# Minibinder mutations against a bacterial DUF971 domain-containing protein

A tyrosine on one of the target's strands stood out at this site, where the starting model surrounded it with methionines and other side chains from an 82-residue minibinder. The target was a bacterial DUF971 domain-containing protein. All structures and binding outcomes here came from computation, not from measurement.

Target sequence: MSSSSPKVIHRKDPARIAIDWDDGHSTSYTAAELRRLCPCANCVSETTGRRMLDPSSVSDDLEQQDLRLVGNYAIALRFSDGHETGIFPFPYLRKNDPQGT

Starting binder sequence: GNNPNVFDMSKPIMGEKALRDLRWVLDQRAKGKKTKRMFRMIKEMMDRDEDRILRKIKDKKLKREYREVKRLFDETEKRINQ

Predicted complex (target, then binder):
């Protein structure tokens, strides 16, 4: 069994992260897009799975800070609004690509 | 300003830095941070690559640390499912 894994991750500027996947697909996110996708329980109800964060509350000028790799499994981000519980597993990033999978 | 970084993921290594990062995740869970969903996703990925990782680690100390971190993830998941 195989699944798509990141091949290269590009931190192109404070506002944008791009991932080239091993199957040839490429995904790009702004920091604001990632903040709106944050899967932590402050942002997504653990009971219903619905997103509780109001997306309009996230500035389009948001910057990502302190990008960290969590092994080969995820990236962890701190955002310029002070949000620091952003852990983004790679399957989650692939699944939520706004241009499809 | 612009500060582009490139992370080459084609040669993943379970080393001291990766294990430190995984322990950080465990610490966030222990502090009651709302990371349950992300924790489960990472745990699932660790389950899937465990045999491969164990075959690749040559350093005995590092292999022991990996096993301990994996055990802690397993125990933490059991508490989440209660």
């Amino acid at each position: 069994m195989s699944s798509s894994s990141p091949k290269v991750i590009h931190r192109k500027d404070p506002a944008r992260i791009a991932i080239d996947w091993d199957d040839g697909h490429s995904t790009s996110y702004t920091a604001a897009e990632l903040r709106r996708l944050c899967p932590c329980a402050n942002c997504v109800s653990e009971t219903t799975g619905r997103r509780m964060l109001d997306p309009s509350s996230v500035s389009d000028d948001l910057e990502q800070q302190d990008l960290r790799l969590v092994g080969n499994y995820a990236i962890a981000l701190r955002f310029s609004d002070g949000h620091e519980t952003g852990i983004f597993p790679f399957p989650y990033l692939r699944k939520n690509d706004p241009q499809g999978t | 300003g612009n500060n582009p970084n490139v992370f080459d993921m084609s040669k993943p290594i379970m080393g001291e830095k990766a294990l430190r990062d995984l322990r950080w995740v465990l610490d966030q869970r222990a502090k009651g941070k709302k990371t349950k969903r992300m924790f489960r996703m990472i745990k699932e990925m660790m389950d899937r690559d465990e045999d491969r990782i164990l075959r690749k680690i040559k350093d005995k100390k590092l292999k022991r640390e990996y096993r301990e971190v994996k055990r802690l993830f397993d125990e933490t998941e059991k508490r989440i499912n209660q």

The binder's N-terminal segment paired with the target's backbone at Lys7, Ile9 and Arg11. Its first helix lay across target Arg68 to Val70, and its second ran from target Pro39 to the tyrosine, Tyr73. Each candidate carried binder mutations made on the best design so far, called the reference, and was compared with it.

## R37Y

R37Y was predicted to be tolerated, with no gain, and the starting design remained the reference. Arg37, in the binder's second helix, had only grazed target Pro39 and Val44 to Glu46. The tyrosine packed on target Tyr92, but binder Lys34 lost its hold on target Ala41, so gains and losses may have cancelled.

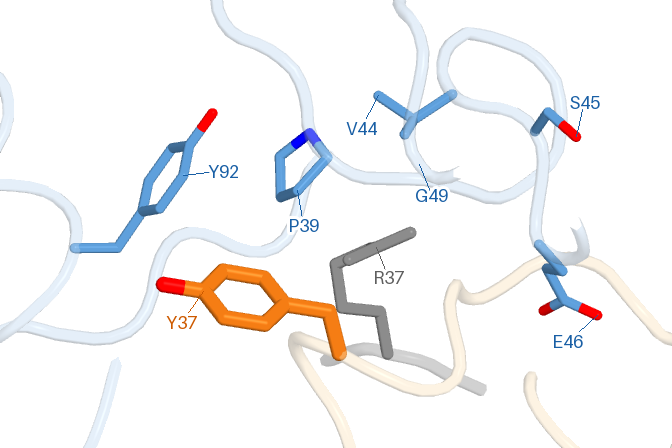
R37Y near target Pro39, Glu46 and Tyr92, with the old side chain gray, the new one orange and target residues blue. Throughout, dashed lines are the polar contacts of just the one model drawn; some don't hold up in repeat predictions, and the text doesn't count them.

## M9E

M9E underperformed in silico. The binder's loop residue Met9 had packed on target Pro6, Lys7, Ile9, Leu69 and Phe90, whereas glutamate reached only Lys7. Backbone hydrogen bonds to target Lys7, Ile9 and Arg11 also disappeared. A charge probably could not settle into this largely hydrophobic patch, loosening the whole segment.

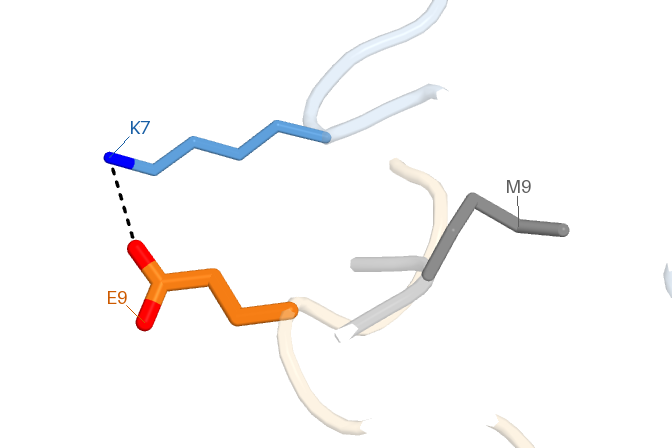
M9E beside target Lys7, with the old binder laid onto the new pose.

## E16F/A18Q

The pair E16F/A18Q, in the first helix, was predicted to be damaging. Binder position 16 had no stable target contact before or after, and Gln18 lost the faint touch that alanine had made with target Gly71. Binder Asp21 also lost its salt bridge to target Arg68. This candidate alone could not separate the two mutations.

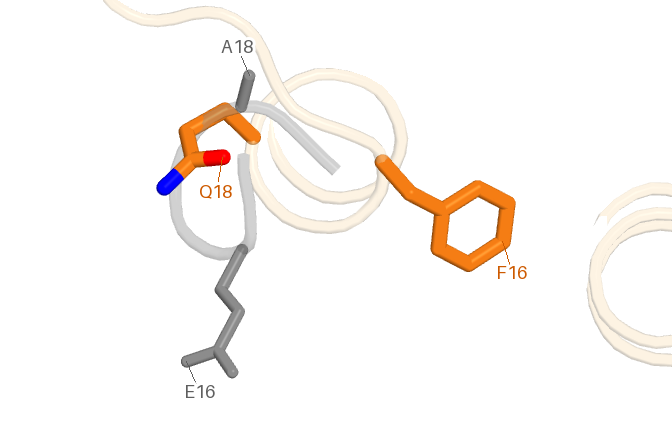
E16F/A18Q, with the old binder laid onto the new pose and no target residue close enough to draw.

## P4G

P4G came out level with the reference in silico and was not kept. Proline and glycine alike only brushed target Arg11, suggesting that the ring's rigidity mattered little this near the binder's N-terminus.

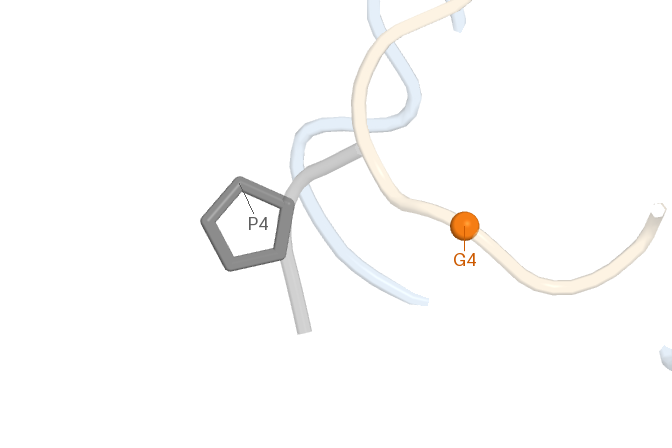
P4G, with the old binder laid onto the new pose and no target residue near enough to show.

## D21L

D21L was predicted to be severely damaging. Asp21, in the binder's first helix, had formed a salt bridge with target Arg68 and packed on Leu69 and Val70. The mutant could not be docked with confidence, so its contacts were unknown. Leucine is similar in shape but cannot pair with a charge or accept a hydrogen bond, which may explain the loss.

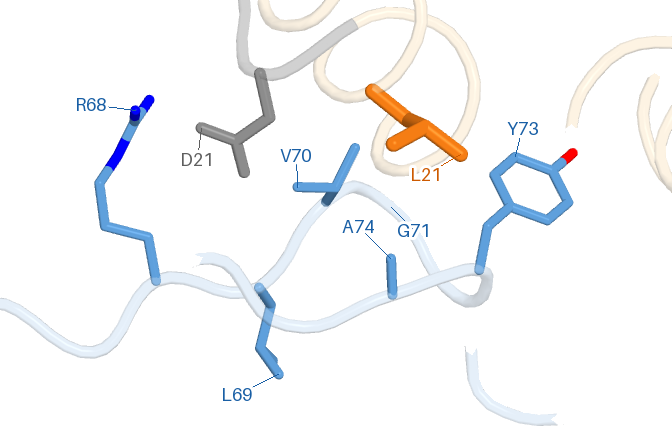
D21L laid onto the earlier design's pose, near target Arg68, Leu69, Val70 and Gly71.

## A18Q

On its own, A18Q outperformed the starting design in silico and became the reference. The longer side chain packed on target Gly71, which alanine had scarcely reached. Binder Asp21 now hydrogen-bonded to the Gly71 backbone, and the backbone of binder Ile13 bonded to target Asn72. Glutamine seemed to seat the first helix against this target loop. The result also implicated E16F in the earlier pair's decline.

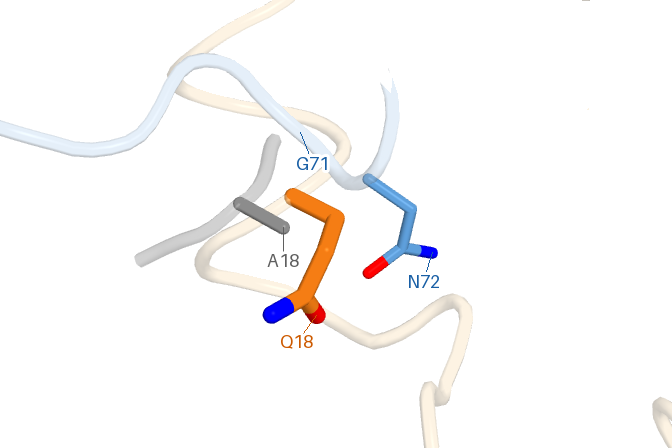
A18Q beside target Gly71 and Asn72.

## M41F

With M41F, the candidate underperformed the new reference in silico. In the binder's second helix, Met41 had packed on target Pro89 and Tyr92; phenylalanine kept Pro89 but exchanged Tyr92 for Pro91. Binder Met14 came off target Tyr73, and Gln18 off target Gly71. The rigid ring may have shifted the binder where flexible methionine had adapted.

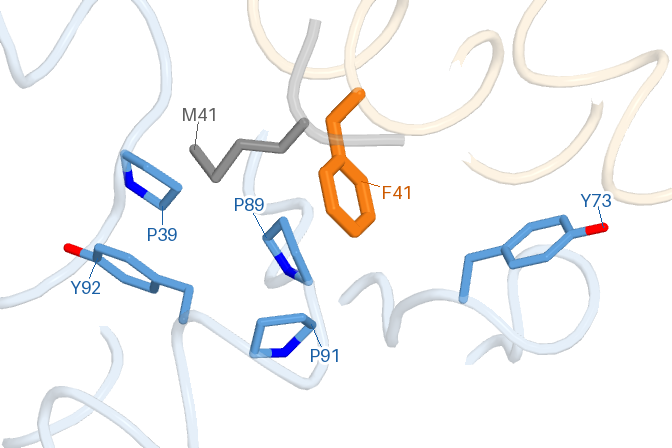
M41F among target Pro89, Pro91 and Tyr92.

## F7M/D49I

F7M/D49I was predicted to be damaging. On the binder's strand, Met7 retained phenylalanine's backbone bond to target Ile9 and its packing on Ile9, Leu67 and Leu69, and added Arg11. In the second helix, Ile49 packed on target Asn72 and Tyr73 but lacked aspartate's hydrogen bond to Tyr73. Losing either that bond or the aromatic ring could have been responsible.

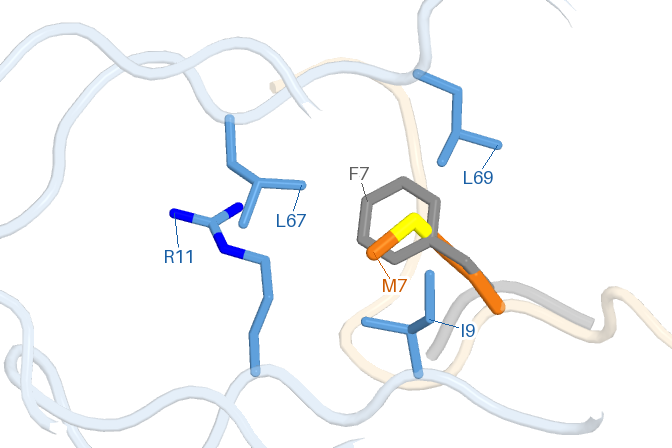
F7M, one mutation of the pair, beside target Ile9, Arg11, Leu67 and Leu69.

## D8E

The conservative D8E was predicted to be tolerated and left the reference unchanged. Either acid at this binder strand position made only glancing contact with target Lys7. Binder Met9 lost its packing on target Ile9, without an evident cost.

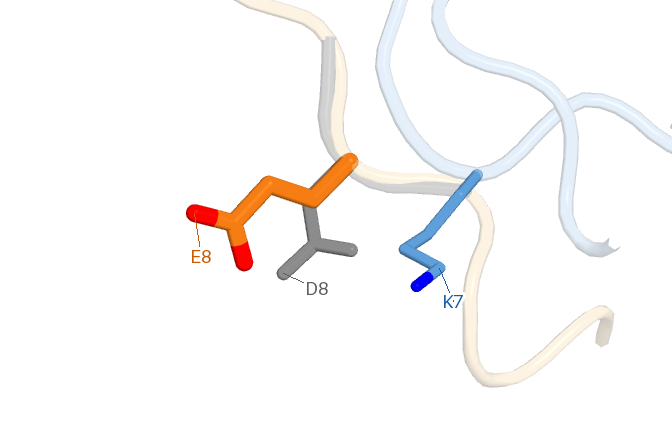
D8E next to target Lys7.

## P12K

P12K underperformed in silico. Lysine packed on target Asn72 as proline had, but neighbouring binder Ile13 lost its backbone hydrogen bond to that residue. Extra packing from the first helix did not compensate. Proline's constrained backbone probably held this binder loop in shape for the bond.

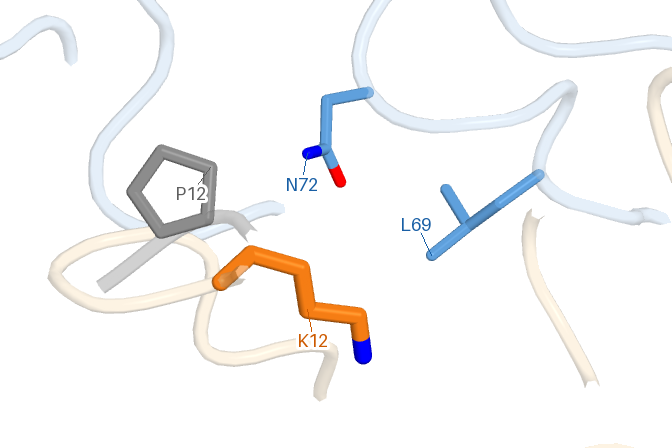
P12K near target Leu69 and Asn72.

## D21E/I42N

For D21E/I42N, the predicted damage was severe. Binder Asp21 had hydrogen-bonded to the backbone of target Gly71, and Ile42, in the second helix, had packed on target Tyr73. No reliable pose emerged. An overlong acid, a polar residue against the ring, or both could have been the cause.

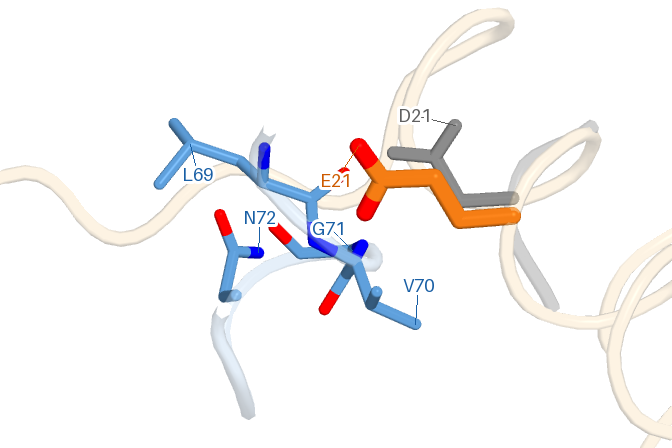
D21E from the double mutant, laid onto the earlier design's pose near target Leu69 to Asn72.

## D8Y

D8Y was predicted to be damaging. Aspartate had hardly met target Lys7, whereas tyrosine packed on target Val8, and binder Trp24 gained contact with target Ala76. These added contacts did not explain the decline. Since glutamate had been tolerated, a negative charge near the lysine may have been useful.

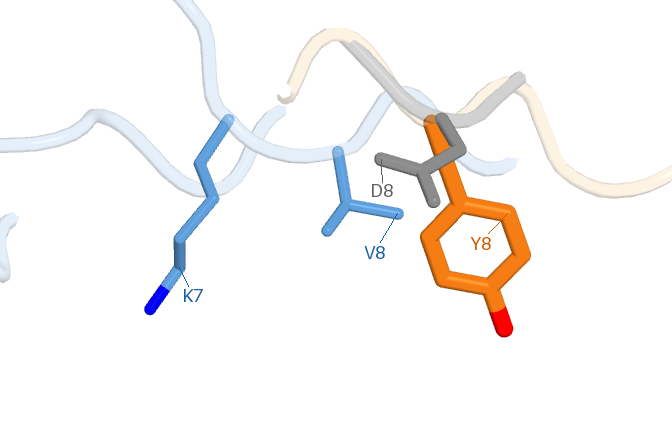
D8Y beside target Lys7 and Val8.

## Q18N/M38L

Q18N/M38L underperformed by a wide margin in silico. Binder Asn18 still packed on target Gly71, but Asp21 lost its hydrogen bond there. In the second helix, Leu38 kept only target Ile87, giving up methionine's contacts with Pro39 and Cys40. Binder Pro12 and Met14 also left the target. Both replacements had less reach, which may have mattered, but their effects were not separated.

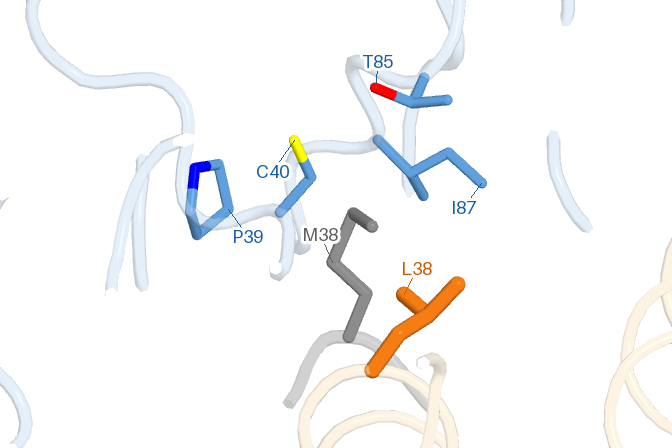
M38L, one mutation of the pair, near target Pro39, Cys40 and Ile87.

## M9L/R48K

M9L/R48K was predicted to be advantageous and became the reference. Binder Leu9 kept the backbone bond to target Lys7 and packed on Pro6, Ile9, Leu69 and Phe90, shedding methionine's packing on Lys7 and Asn72. Position 48, in the second helix, had no lasting target contact with either side chain. A compact hydrophobe may have suited the patch that glutamate had failed to fill, although neither mutation was tested alone.

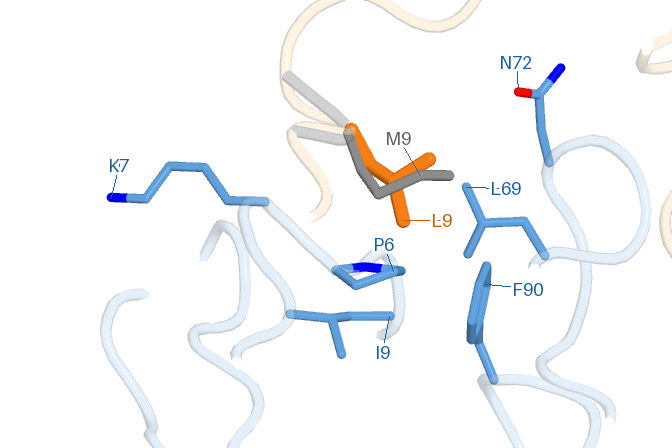
M9L, one mutation of the pair, among target Pro6, Ile9, Leu69 and Phe90.

## K36N

K36N underperformed the updated reference in silico. Lys36, early in the binder's second helix, had only skimmed target Glu46; asparagine packed on it and formed a backbone hydrogen bond. Binder Asp21, however, lost its packing on target Gly71. That loss, or the removal of a positive charge near the glutamate, may have outweighed the closer contact.

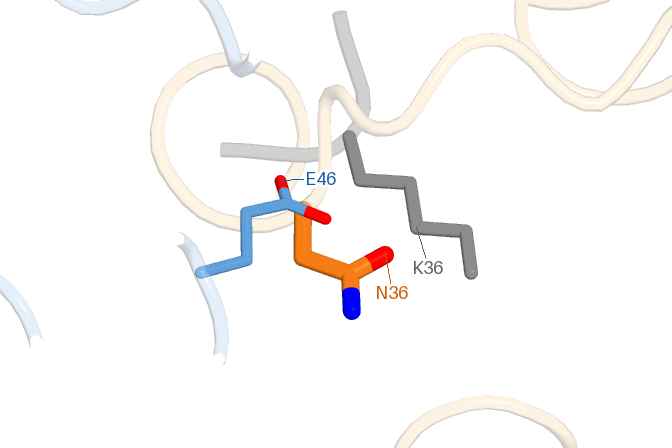
K36N next to target Glu46.

## D21H

D21H was predicted to be highly damaging. Histidine packed on target Arg68, Leu69 and Val70 and hydrogen-bonded to the Leu69 backbone instead of Gly71. Binder Leu9 came off target Leu69, and Ile13 lost its bond to target Asn72. Together with the leucine and glutamate candidates, this suggested a need for a short, polar side chain, though glutamate was never tested alone.

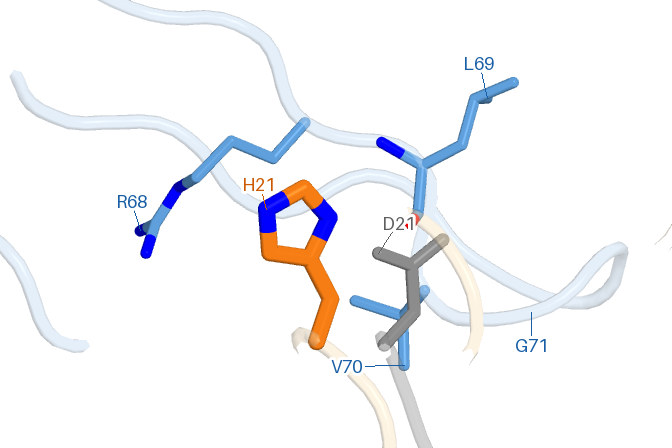
D21H beside target Arg68 to Gly71.

## M45K

In silico, M45K underperformed. Like methionine, the lysine in the binder's second helix packed on target Tyr73 and Pro91, and it added a hydrogen bond to target Ser5. Yet binder Asp49 lost its packing on Tyr73, and Asn5 and Met38 lost contacts too. A charge among these rings probably cost more than the bond returned.

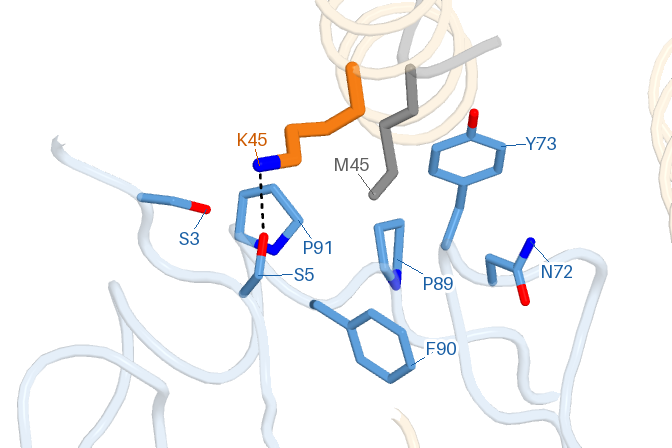
M45K near target Ser5, Tyr73 and Pro91.

## K34L

K34L outperformed the reference in silico and replaced it. Lys34, in the loop between the binder's first two helices, had packed on target Ala41 and Asn42, with a backbone bond to Ala41. Leucine instead packed on target Ile87, which binder Gln28 also reached as Met38 left it. Binder Thr35 gained target Ala41 and Glu46. A hydrophobic partner for Ile87 apparently gave the loop a better seat.

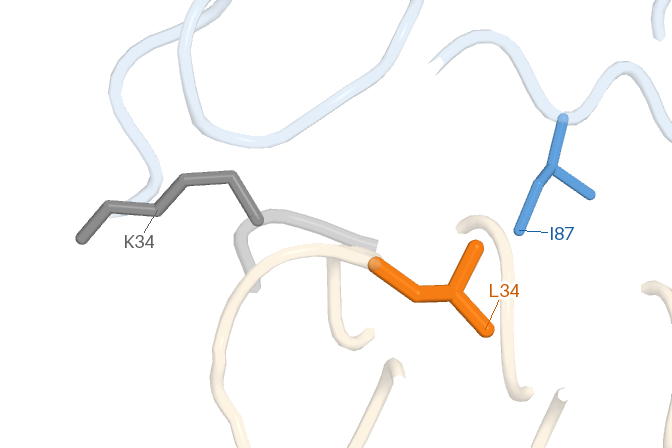
K34L beside target Ile87, with the old binder laid onto the new pose.

## I42K

I42K underperformed sharply in silico and was not kept. Binder Ile42 had packed on target Tyr73 and Pro89. Lysine lost both and hydrogen-bonded to the backbone of target Val70 instead. As the earlier pair containing I42N had also fared badly, this position probably needed a nonpolar side chain.

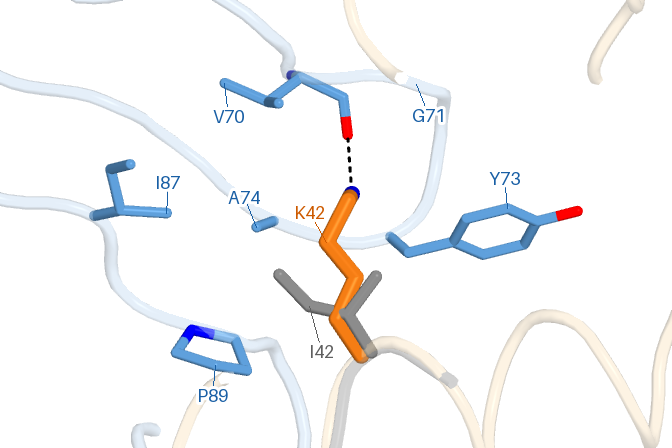
I42K near target Val70, Tyr73 and Pro89.

## Resulting design

The best design was M9L/A18Q/K34L/R48K. It far outperformed the starting design in silico, and its interface was predicted with confidence.

Final binder sequence: GNNPNVFDLSKPIMGEKQLRDLRWVLDQRAKGKLTKRMFRMIKEMMDKDEDRILRKIKDKKLKREYREVKRLFDETEKRINQ

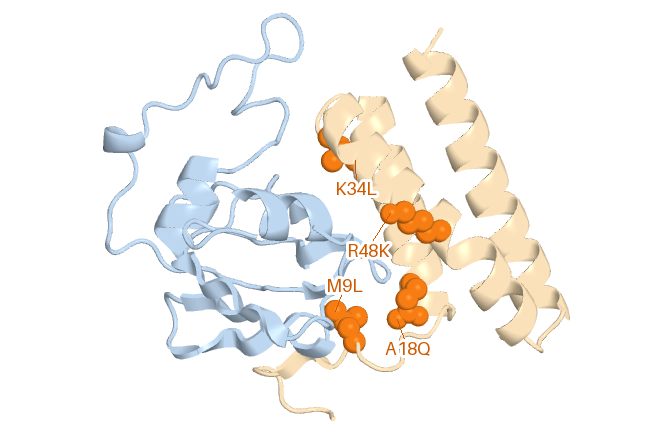
The whole final complex, with the target pale blue, the binder pale orange and side chains that differ from the start as orange spheres.

## What the target wanted from a binder

The predictions favored a hydrophobic cover for target Tyr73 and Pro89 to Tyr92. Binder Met14, Leu22, Ile42, Met45 and Met46 surrounded the tyrosine, Asp49 hydrogen-bonded to it, and Met38 and Met41 covered Pro89 and Tyr92. Lysine at binder positions 42 or 45, and phenylalanine at 41, were changes to avoid.

Along the target's Lys7 to Arg11 strand, the models favored backbone pairing supported by binder Phe7 and an aliphatic residue at position 9, where glutamate was damaging. At the target's Gly71 and Asn72 loop, they favored proline at binder position 12, glutamine at 18 and, above all, aspartate at 21. Target Ile87 was best served by leucine at binder position 34, alongside Trp24.

At the margins, glycine at binder position 4, glutamate at 8 and tyrosine at 37 were predicted to be tolerated. Tyrosine at 8, asparagine at 36 and probably phenylalanine at 16 were not. Added contacts alone were a poor guide to predicted binding, especially when they came at the expense of packing around target Tyr73 or hydrogen bonds to the adjacent loop.